Q: What is the target, and where does the binder sit?

A: It is a YlxR domain-containing protein from Chloroflexota. The binder, a nanobody, lies against a helix near the target's C-terminus and a neighboring strand. Every complex here is a computed model, and every outcome is a prediction rather than a measurement.

Q: The target sequence is: MPSAKPRRRPHLPQRTCVGCRQVLAKRSLTRVVRGPEGVRVDPSGKAPGRGAYVHDQGSCWEAALRGPLARALRTELSSEVRVALAAHAASLRAEAHG

The starting nanobody is: EVQLVESGGGVVQPGGSLRLSCAASGFTISTNNMYWYRQAAGIERELIASIVKDGKIVYADSVKGRFTISRDNSENTMYLQMNSLRAEDTGLYYCVKIPPWGGKYLGFNLVWGQGTLVTVSS

A model of the two together, with the target as the first chain:
């Protein structure tokens, strides 16, 4: 009968974390973008270019750096990018140790 | 002007100890996340120890239990005490300041020292 539920729920965008492969709300992930000047972290989520998404936690960054991040961006990561992201992962692990 | 100067490297026998220093100028170590990296020939730089601004510390598994990172905020200097050194610890050791993430299109504006060489002789 006409008790159909024409409910509209907000459909929050979801993305796959390239580190752990879980599908999560886009706002809970950090975007890394490939732009004309190289790979950068994109806190706005709006930078133009090919993007990849990672949980902002140490294990996901470490996993992403082993290959999945470069593959998702279709580019090699420079040593400067790798150093910065590995340090970020270590800082997150430091914050998680309680 | 931001600078980092590493010192304390040298030649030691296996099982020996060294203490590395990283003297900072142009910024305050205690309000920044600070890191030690090392690089052996033909290998990418390896993160070995970190100290975040609130004092929490993480070590790479390869050095845990043997290396101790610390800082002296009154001297604006970070240290790496390296004990029980092994041949595989040979390499160029760097301290680095990595800016926190912020702004719209973040670059990675790393500040490196020149490095200090550690050689663990057989």
């Amino acid at each position: 009968m006409p008790s159909a539920k024409p409910r509209r729920r907000p459909h929050l965008p979801q993305r796959t974390c390239v580190g752990c492969r879980q599908v999560l709300a886009k706002r809970s992930l950090t975007r890394v973008v490939r732009g004309p000047e190289g790979v950068r972290v994109d806190p706005s989520g709006k930078a133009p270019g090919r993007g990849a998404y990672v949980h902002d936690q140490g294990s996901c960054w470490e996993a992403a750096l082993r290959g999945p991040l470069a593959r998702a961006l279709r580019t090699e990561l420079s040593s400067e990018v790798r150093v910065a992201l590995a340090a970020h992962a270590a800082s997150l692990r430091a914050e998680a140790h309680g | 002007e931001v600078q980092l100067v590493e010192s304390g490297g040298g030649v030691v026998q296996p099982g020996g100890s060294l203490r590395l220093s990283c003297a900072a100028s142009g910024f305050t170590i205690s309000t920044n996340n600070m890191y030690w990296y090392r690089q052996a020939a033909g290998i990418e730089r390896e993160l070995i120890a970190s100290i975040v601004k609130d004092g929490k510390i993480v070590y790479a598994d390869s050095v845990k239990g043997r290396f101790t990172i610390s800082r002296d905020n009154s001297e604006n200097t970070m240290y790496l005490q390296m004990n029980s050194l092994r041949a595989e610890d040979t390499g160029l050791y760097y301290c680095v300041k990595i800016p926190p993430w912020g702004g719209k299109y973040l670059g990675f504006n790393l500040v490196w020292g020149q490095g200090t060489l550690v050689t663990v002789s057989s």

Numbering is sequential along each chain, and all swaps are in the binder. What does tyrosine 105 to threonine do?

A: In CDR3, Tyr105 rests on the target's Arg40. The swap is predicted to be neutral, so the start remains the working design. Threonine touches target Gly38 instead, suggesting that the ring is dispensable in this setting.

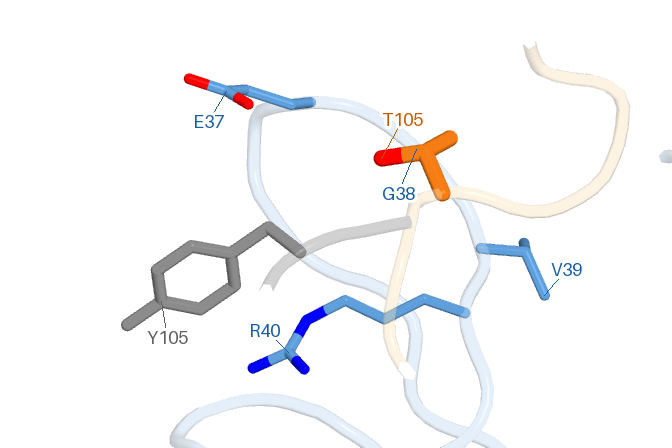
Tyrosine 105 to threonine near target Gly38 and Arg40, with the old side chain gray, the new one orange and target residues blue. Throughout, dashed lines are the polar contacts of just the one model drawn; the text follows the consensus of the predictions, so the two can differ.

Q: What about valine 52 to tryptophan with lysine 56 to leucine?

A: Both CDR2 residues touch target Ala94, and Val52 also meets target Ser91. This variant is far less likely to bind, by the model. No reliable pose emerges; tryptophan may crowd the helix, though the swaps are not separated.

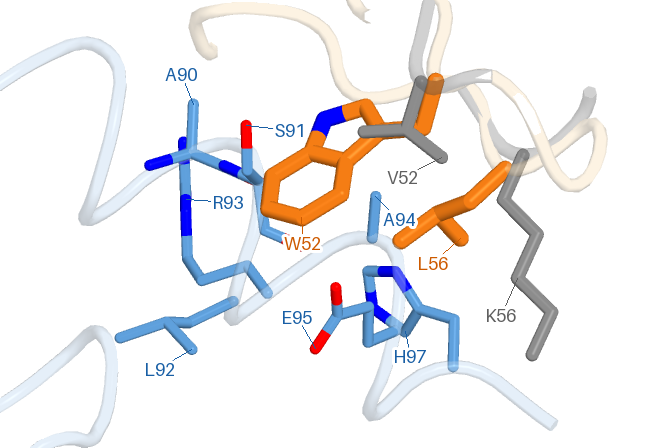
Valine 52 to tryptophan and lysine 56 to leucine, overlaid on the earlier pose near target Ser91 and Ala94.

Q: And leucine 106 to isoleucine?

A: Leu106, in CDR3, contacts target Val41. The swap is predicted to stabilize the complex greatly and enters the working design. Ile106 forms a backbone-to-backbone hydrogen bond with target Val39 and nestles among target Val39, Arg40, Val41, Val81 and Leu85. Beta-branched residues favor an extended backbone, which probably helps this one pair with the strand while reaching the helix.

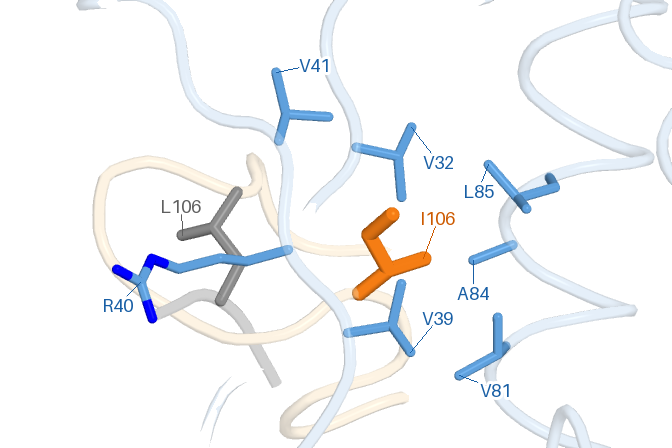
Leucine 106 to isoleucine among target Val39, Val41, Val81 and Leu85.

Q: From there, how does tryptophan 101 to threonine fare with tyrosine 105 to isoleucine?

A: In CDR3, Trp101 covers target Val41, Leu85 and His88, while Tyr105 now lies along target Glu37, Gly38 and Val39. The pair is expected to hurt. Ile105 reaches target Val41, but Thr101 holds no lasting contact, so lost hydrophobic coverage is a plausible cause.

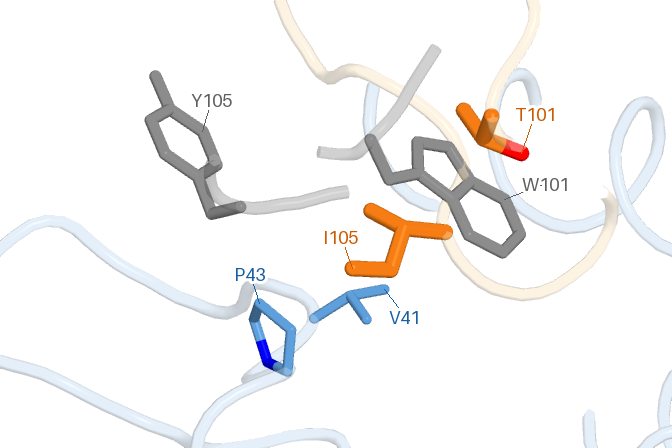
Tryptophan 101 to threonine and tyrosine 105 to isoleucine near target Val41 and Pro43.

Q: What happens with isoleucine 106 to proline and leucine 110 to tryptophan?

A: Ile106 holds the strand at target Val39, and Leu110, also in CDR3, touches target Glu80 and Val83. The step is predicted to be strongly deleterious, leaving no trustworthy pose. Proline lacks the backbone NH used in strand pairing, although tryptophan's bulk could also be responsible.

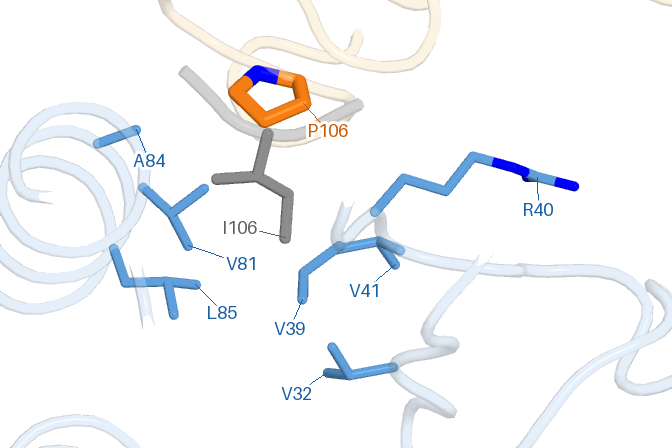
Isoleucine 106 to proline beside target Val39, Val41 and Leu85.

Q: Suppose leucine 110 to tryptophan comes with lysine 56 to histidine?

A: Leu110 meets target Glu80 and Val83, and Lys56 leans on target Ala94. The result is a much poorer predicted binder, which the model cannot place with confidence. Trp110 is shared with the previous step, making it a suspect without isolating it.

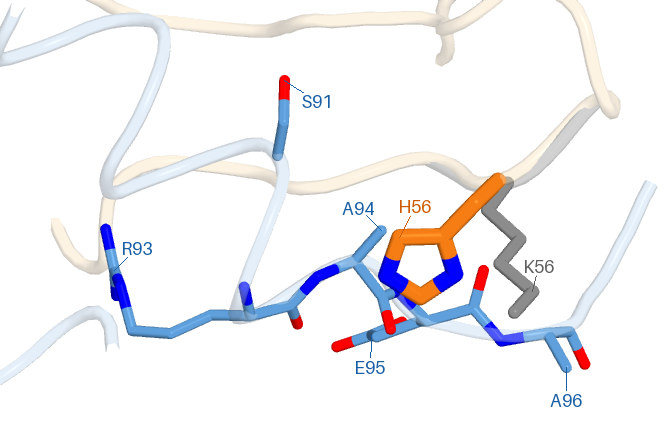
Lysine 56 to histidine, overlaid on the earlier pose near target Ala94 and Glu95.

Q: What does tyrosine 35 to leucine do?

A: Tyr35, in CDR1, sits on target Ala87 and hydrogen-bonds to target Ser91. Replacing it is predicted to destabilize the complex severely. Leucine keeps the alanine contact but loses the bond, and binder Asp54 ends up near the like-charged target Glu95. Tyrosine's ring and hydroxyl may both matter.

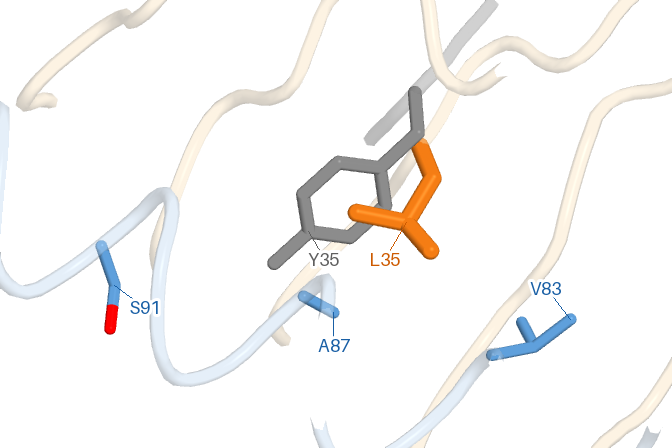
Tyrosine 35 to leucine near target Val83, Ala87 and Ser91.

Q: How about lysine 56 to leucine with tyrosine 105 to asparagine?

A: Lys56 touches target Ala94, and Tyr105 spans target Glu37 to Val39. By the model, this variant is less likely to bind. Yet Leu56 contacts target Ala94, Glu95 and Gly98, while Asn105 touches target Gly38 and hydrogen-bonds to the backbone of target Glu37. These contacts do not explain the decline.

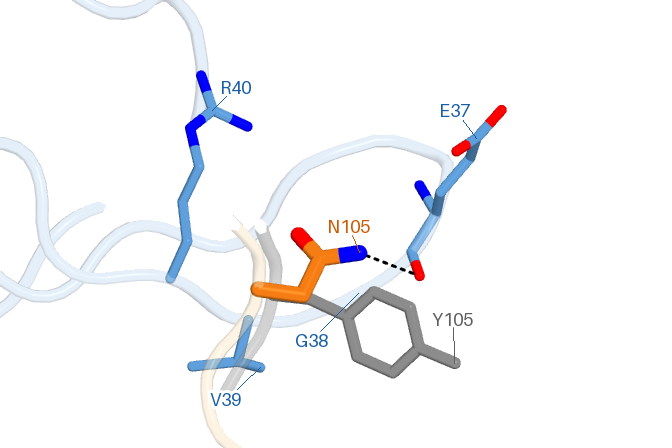
Tyrosine 105 to asparagine beside target Glu37, Gly38 and Val39.

Q: And valine 58 to proline with isoleucine 98 to valine?

A: Val58, in CDR2, lies against target Arg93 and Ala94, and Ile98, in CDR3, against target Ala84. Together the swaps are expected to hurt badly. Pro58 meets target Ala90 instead, Val98 touches target Ala84 and Ala87, and binder Tyr35 loses its hydrogen bond. Proline may distort the binder's strand, but either swap could contribute.

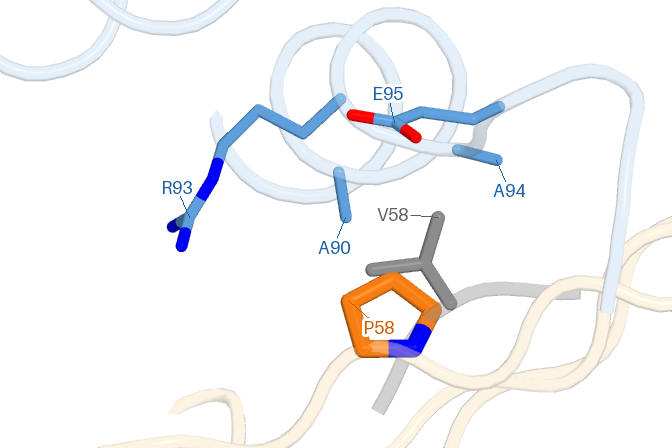
Valine 58 to proline near target Ala90, Arg93 and Ala94.

Q: What comes of asparagine 33 to threonine with lysine 56 to tyrosine?

A: Asn33, in CDR1, only grazes target Ser91, and Lys56 contacts target Ala94. This is a far poorer predicted binder. With no dependable pose, there are no contacts to explain why.

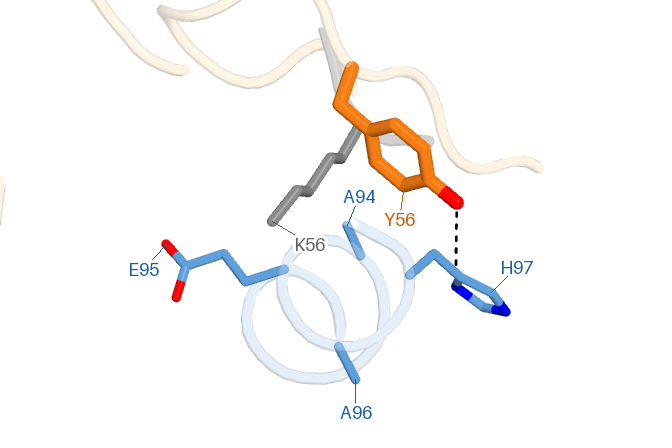
Lysine 56 to tyrosine near target Ala94, Glu95 and His97.

Q: What about valine 52 to serine with isoleucine 98 to histidine?

A: Val52 touches target Ser91, and Ile98 touches target Ala84. The combination is predicted to be highly deleterious, and no convincing arrangement appears. Both swaps put polar groups against an alanine-rich helix face, where burying them is probably costly.

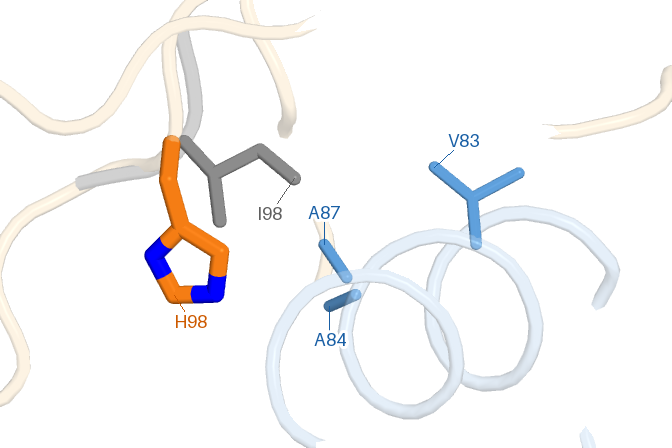
Isoleucine 98 to histidine, overlaid on the earlier pose near target Val83, Ala84 and Ala87.

Q: How does valine 58 to isoleucine do with tryptophan 101 to histidine?

A: Val58 meets target Arg93 and Ala94, and Trp101 covers target Val41, Leu85 and His88. The step is predicted to destabilize the complex greatly. Ile58 keeps the same partners, whereas His101 merely brushes target Ala84. That points toward the vacated hydrophobic patch as a cause.

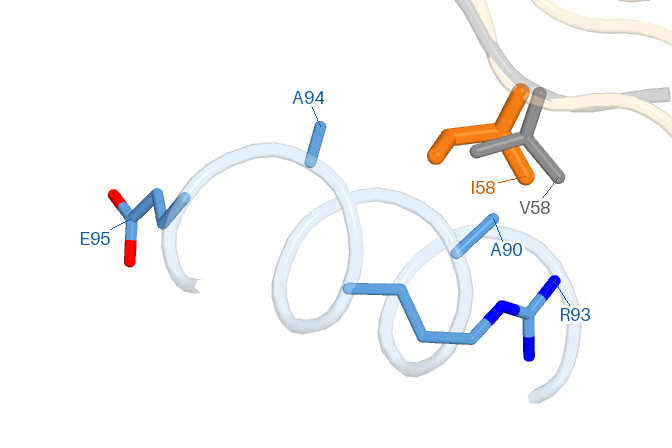
Valine 58 to isoleucine beside target Arg93 and Ala94.

Q: And tryptophan 101 to threonine alone?

A: With Trp101 again starting on target Val41, Leu85 and His88, the swap is expected to hurt. Threonine retains only the histidine contact, and seems too small and polar to cover the rest.

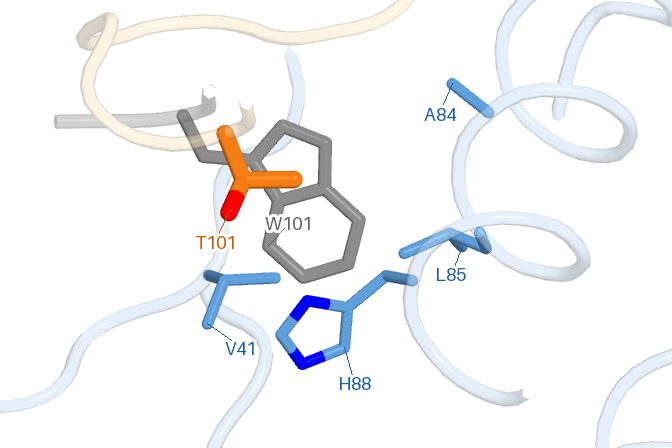
Tryptophan 101 to threonine near target Val41, Leu85 and His88.

Q: What happens with valine 52 to phenylalanine and tryptophan 101 to isoleucine?

A: Val52 rests on target Ser91, and Trp101 on that same patch. The pair is predicted to be beneficial, and both join the working design. Phe52 spreads over target Ala90, Ser91 and Ala94, while Ile101 keeps the patch and adds target Trp61. Binder Ile98 gains target Ala87, though binder Tyr35 loses its hydrogen bond. Better nonpolar fit may outweigh that loss, but neither swap can take sole credit.

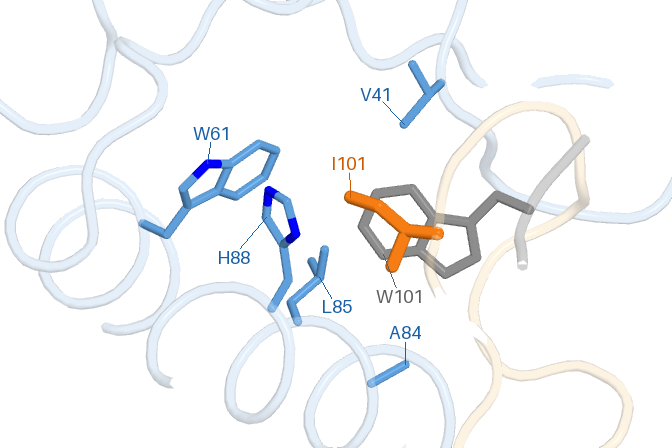
Tryptophan 101 to isoleucine among target Val41, Trp61, Leu85 and His88.

Q: On that design, what does tyrosine 35 to arginine do?

A: Tyr35 now simply lies on target Ala87. The variant is much less likely to bind, by the model, and has no settled pose. A flexible, charged side chain probably substitutes poorly for a ring over alanine.

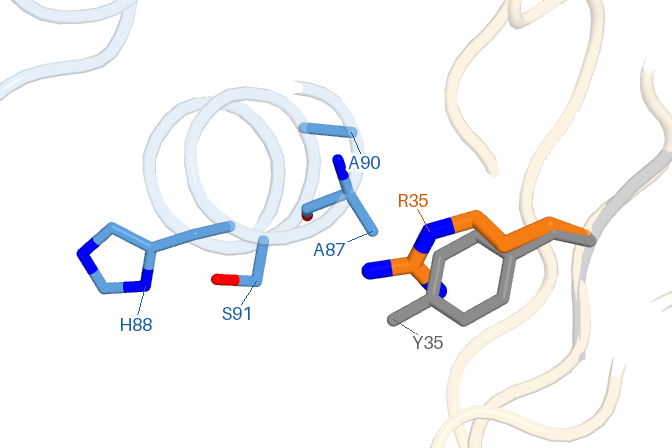
Tyrosine 35 to arginine, overlaid on the earlier pose near target Ala87 and Ser91.

Q: How about isoleucine 101 to threonine?

A: Ile101 contacts target Val41, Trp61, Leu85 and His88. The swap gives a poorer predicted binder, with threonine again reaching only the histidine. Both residues are beta-branched, so nonpolar bulk appears to be the important difference.

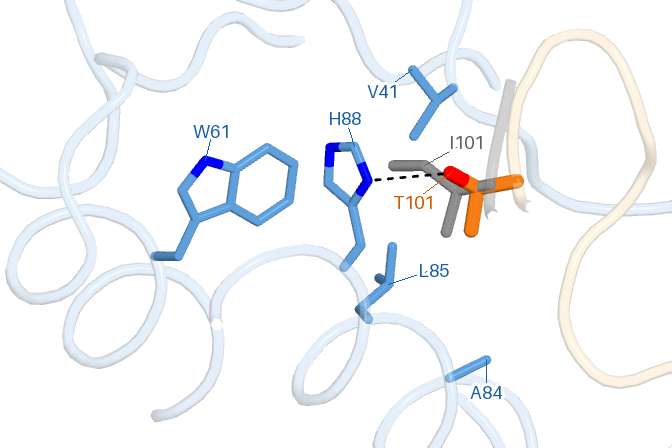
Isoleucine 101 to threonine near target Val41, Trp61, Leu85 and His88.

Q: And glycine 107 to asparagine?

A: Gly107, in CDR3, skims target Glu80, Val81 and Ala84. The swap is predicted to be neutral and is not kept. Asparagine makes only glancing contact with target Glu80, so this side chain probably contributes little, despite some contacts shifting elsewhere.

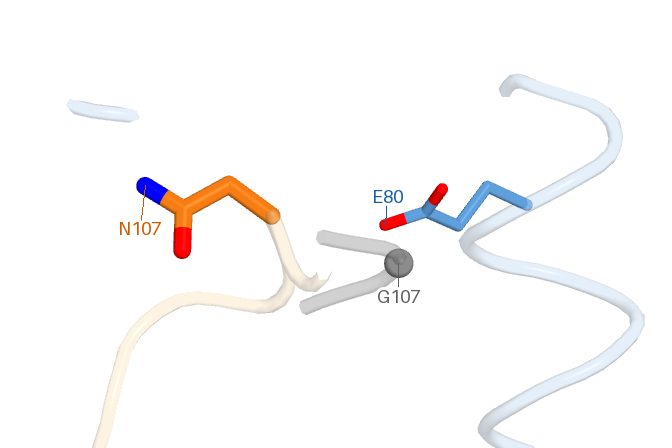
Glycine 107 to asparagine beside target Glu80.

Q: What about serine 50 to threonine with phenylalanine 52 to valine?

A: Ser50, in CDR2, hardly reaches target Ala90, and Phe52 covers target Ala90, Ser91 and Ala94. This step is expected to help, and both swaps are kept. Thr50 now sits on target Ala90, Val52 holds the other two residues, and binder Asn33 and Tyr35 both hydrogen-bond to target Ser91. Threonine's methyl may fill a gap while the smaller valine leaves room for those bonds, though their effects are not separated.

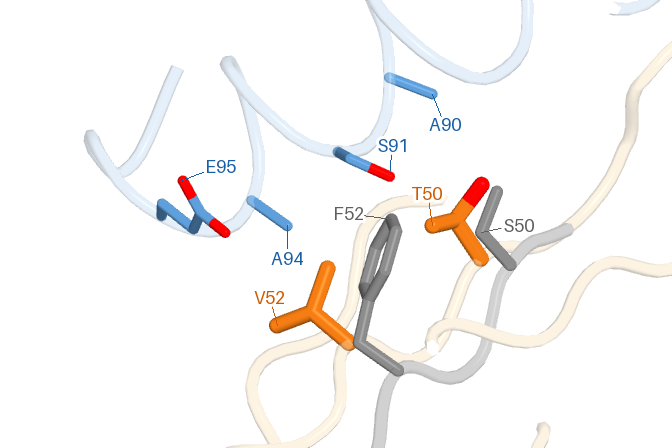
Serine 50 to threonine and phenylalanine 52 to valine near target Ala90, Ser91 and Ala94.

Q: Which design comes out best overall?

A: This working design, a far better predicted binder than the start. It differs by serine 50 to threonine, tryptophan 101 to isoleucine and leucine 106 to isoleucine.

Its sequence is: EVQLVESGGGVVQPGGSLRLSCAASGFTISTNNMYWYRQAAGIERELIATIVKDGKIVYADSVKGRFTISRDNSENTMYLQMNSLRAEDTGLYYCVKIPPIGGKYIGFNLVWGQGTLVTVSS

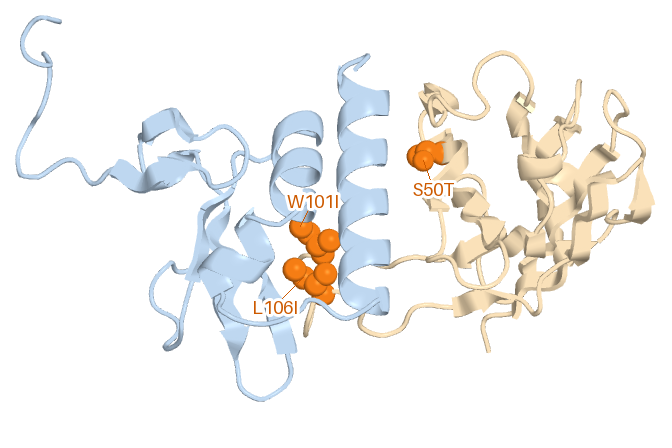
The final complex, with the target pale blue, the binder pale orange and side chains that differ from the start as orange spheres.

Q: So what does this target want from a binder?

A: The predictions favor isoleucine at binder position 106, pairing with the backbone of target Val39, and a sizable hydrophobic residue at 101, covering target Val41, Leu85 and His88. Along the helix, they favor binder Tyr35 over target Ala87 and Ser91, with compact side chains around it: Thr50, Val52, Val58 and Ile98. The modeled framework adds support, with Tyr37 and Trp112 on target Val83 and Glu44 in a salt bridge with target Arg82, though none of these is varied.

Binder positions 105 and 107 tolerate some change. The predictions disfavor leucine or arginine at 35 and small polar residues at 101. On the less certain evidence of paired swaps, they also argue against proline at 58 or 106, tryptophan at 52 or 110, polar residues at 52 and 98, and replacing Lys56.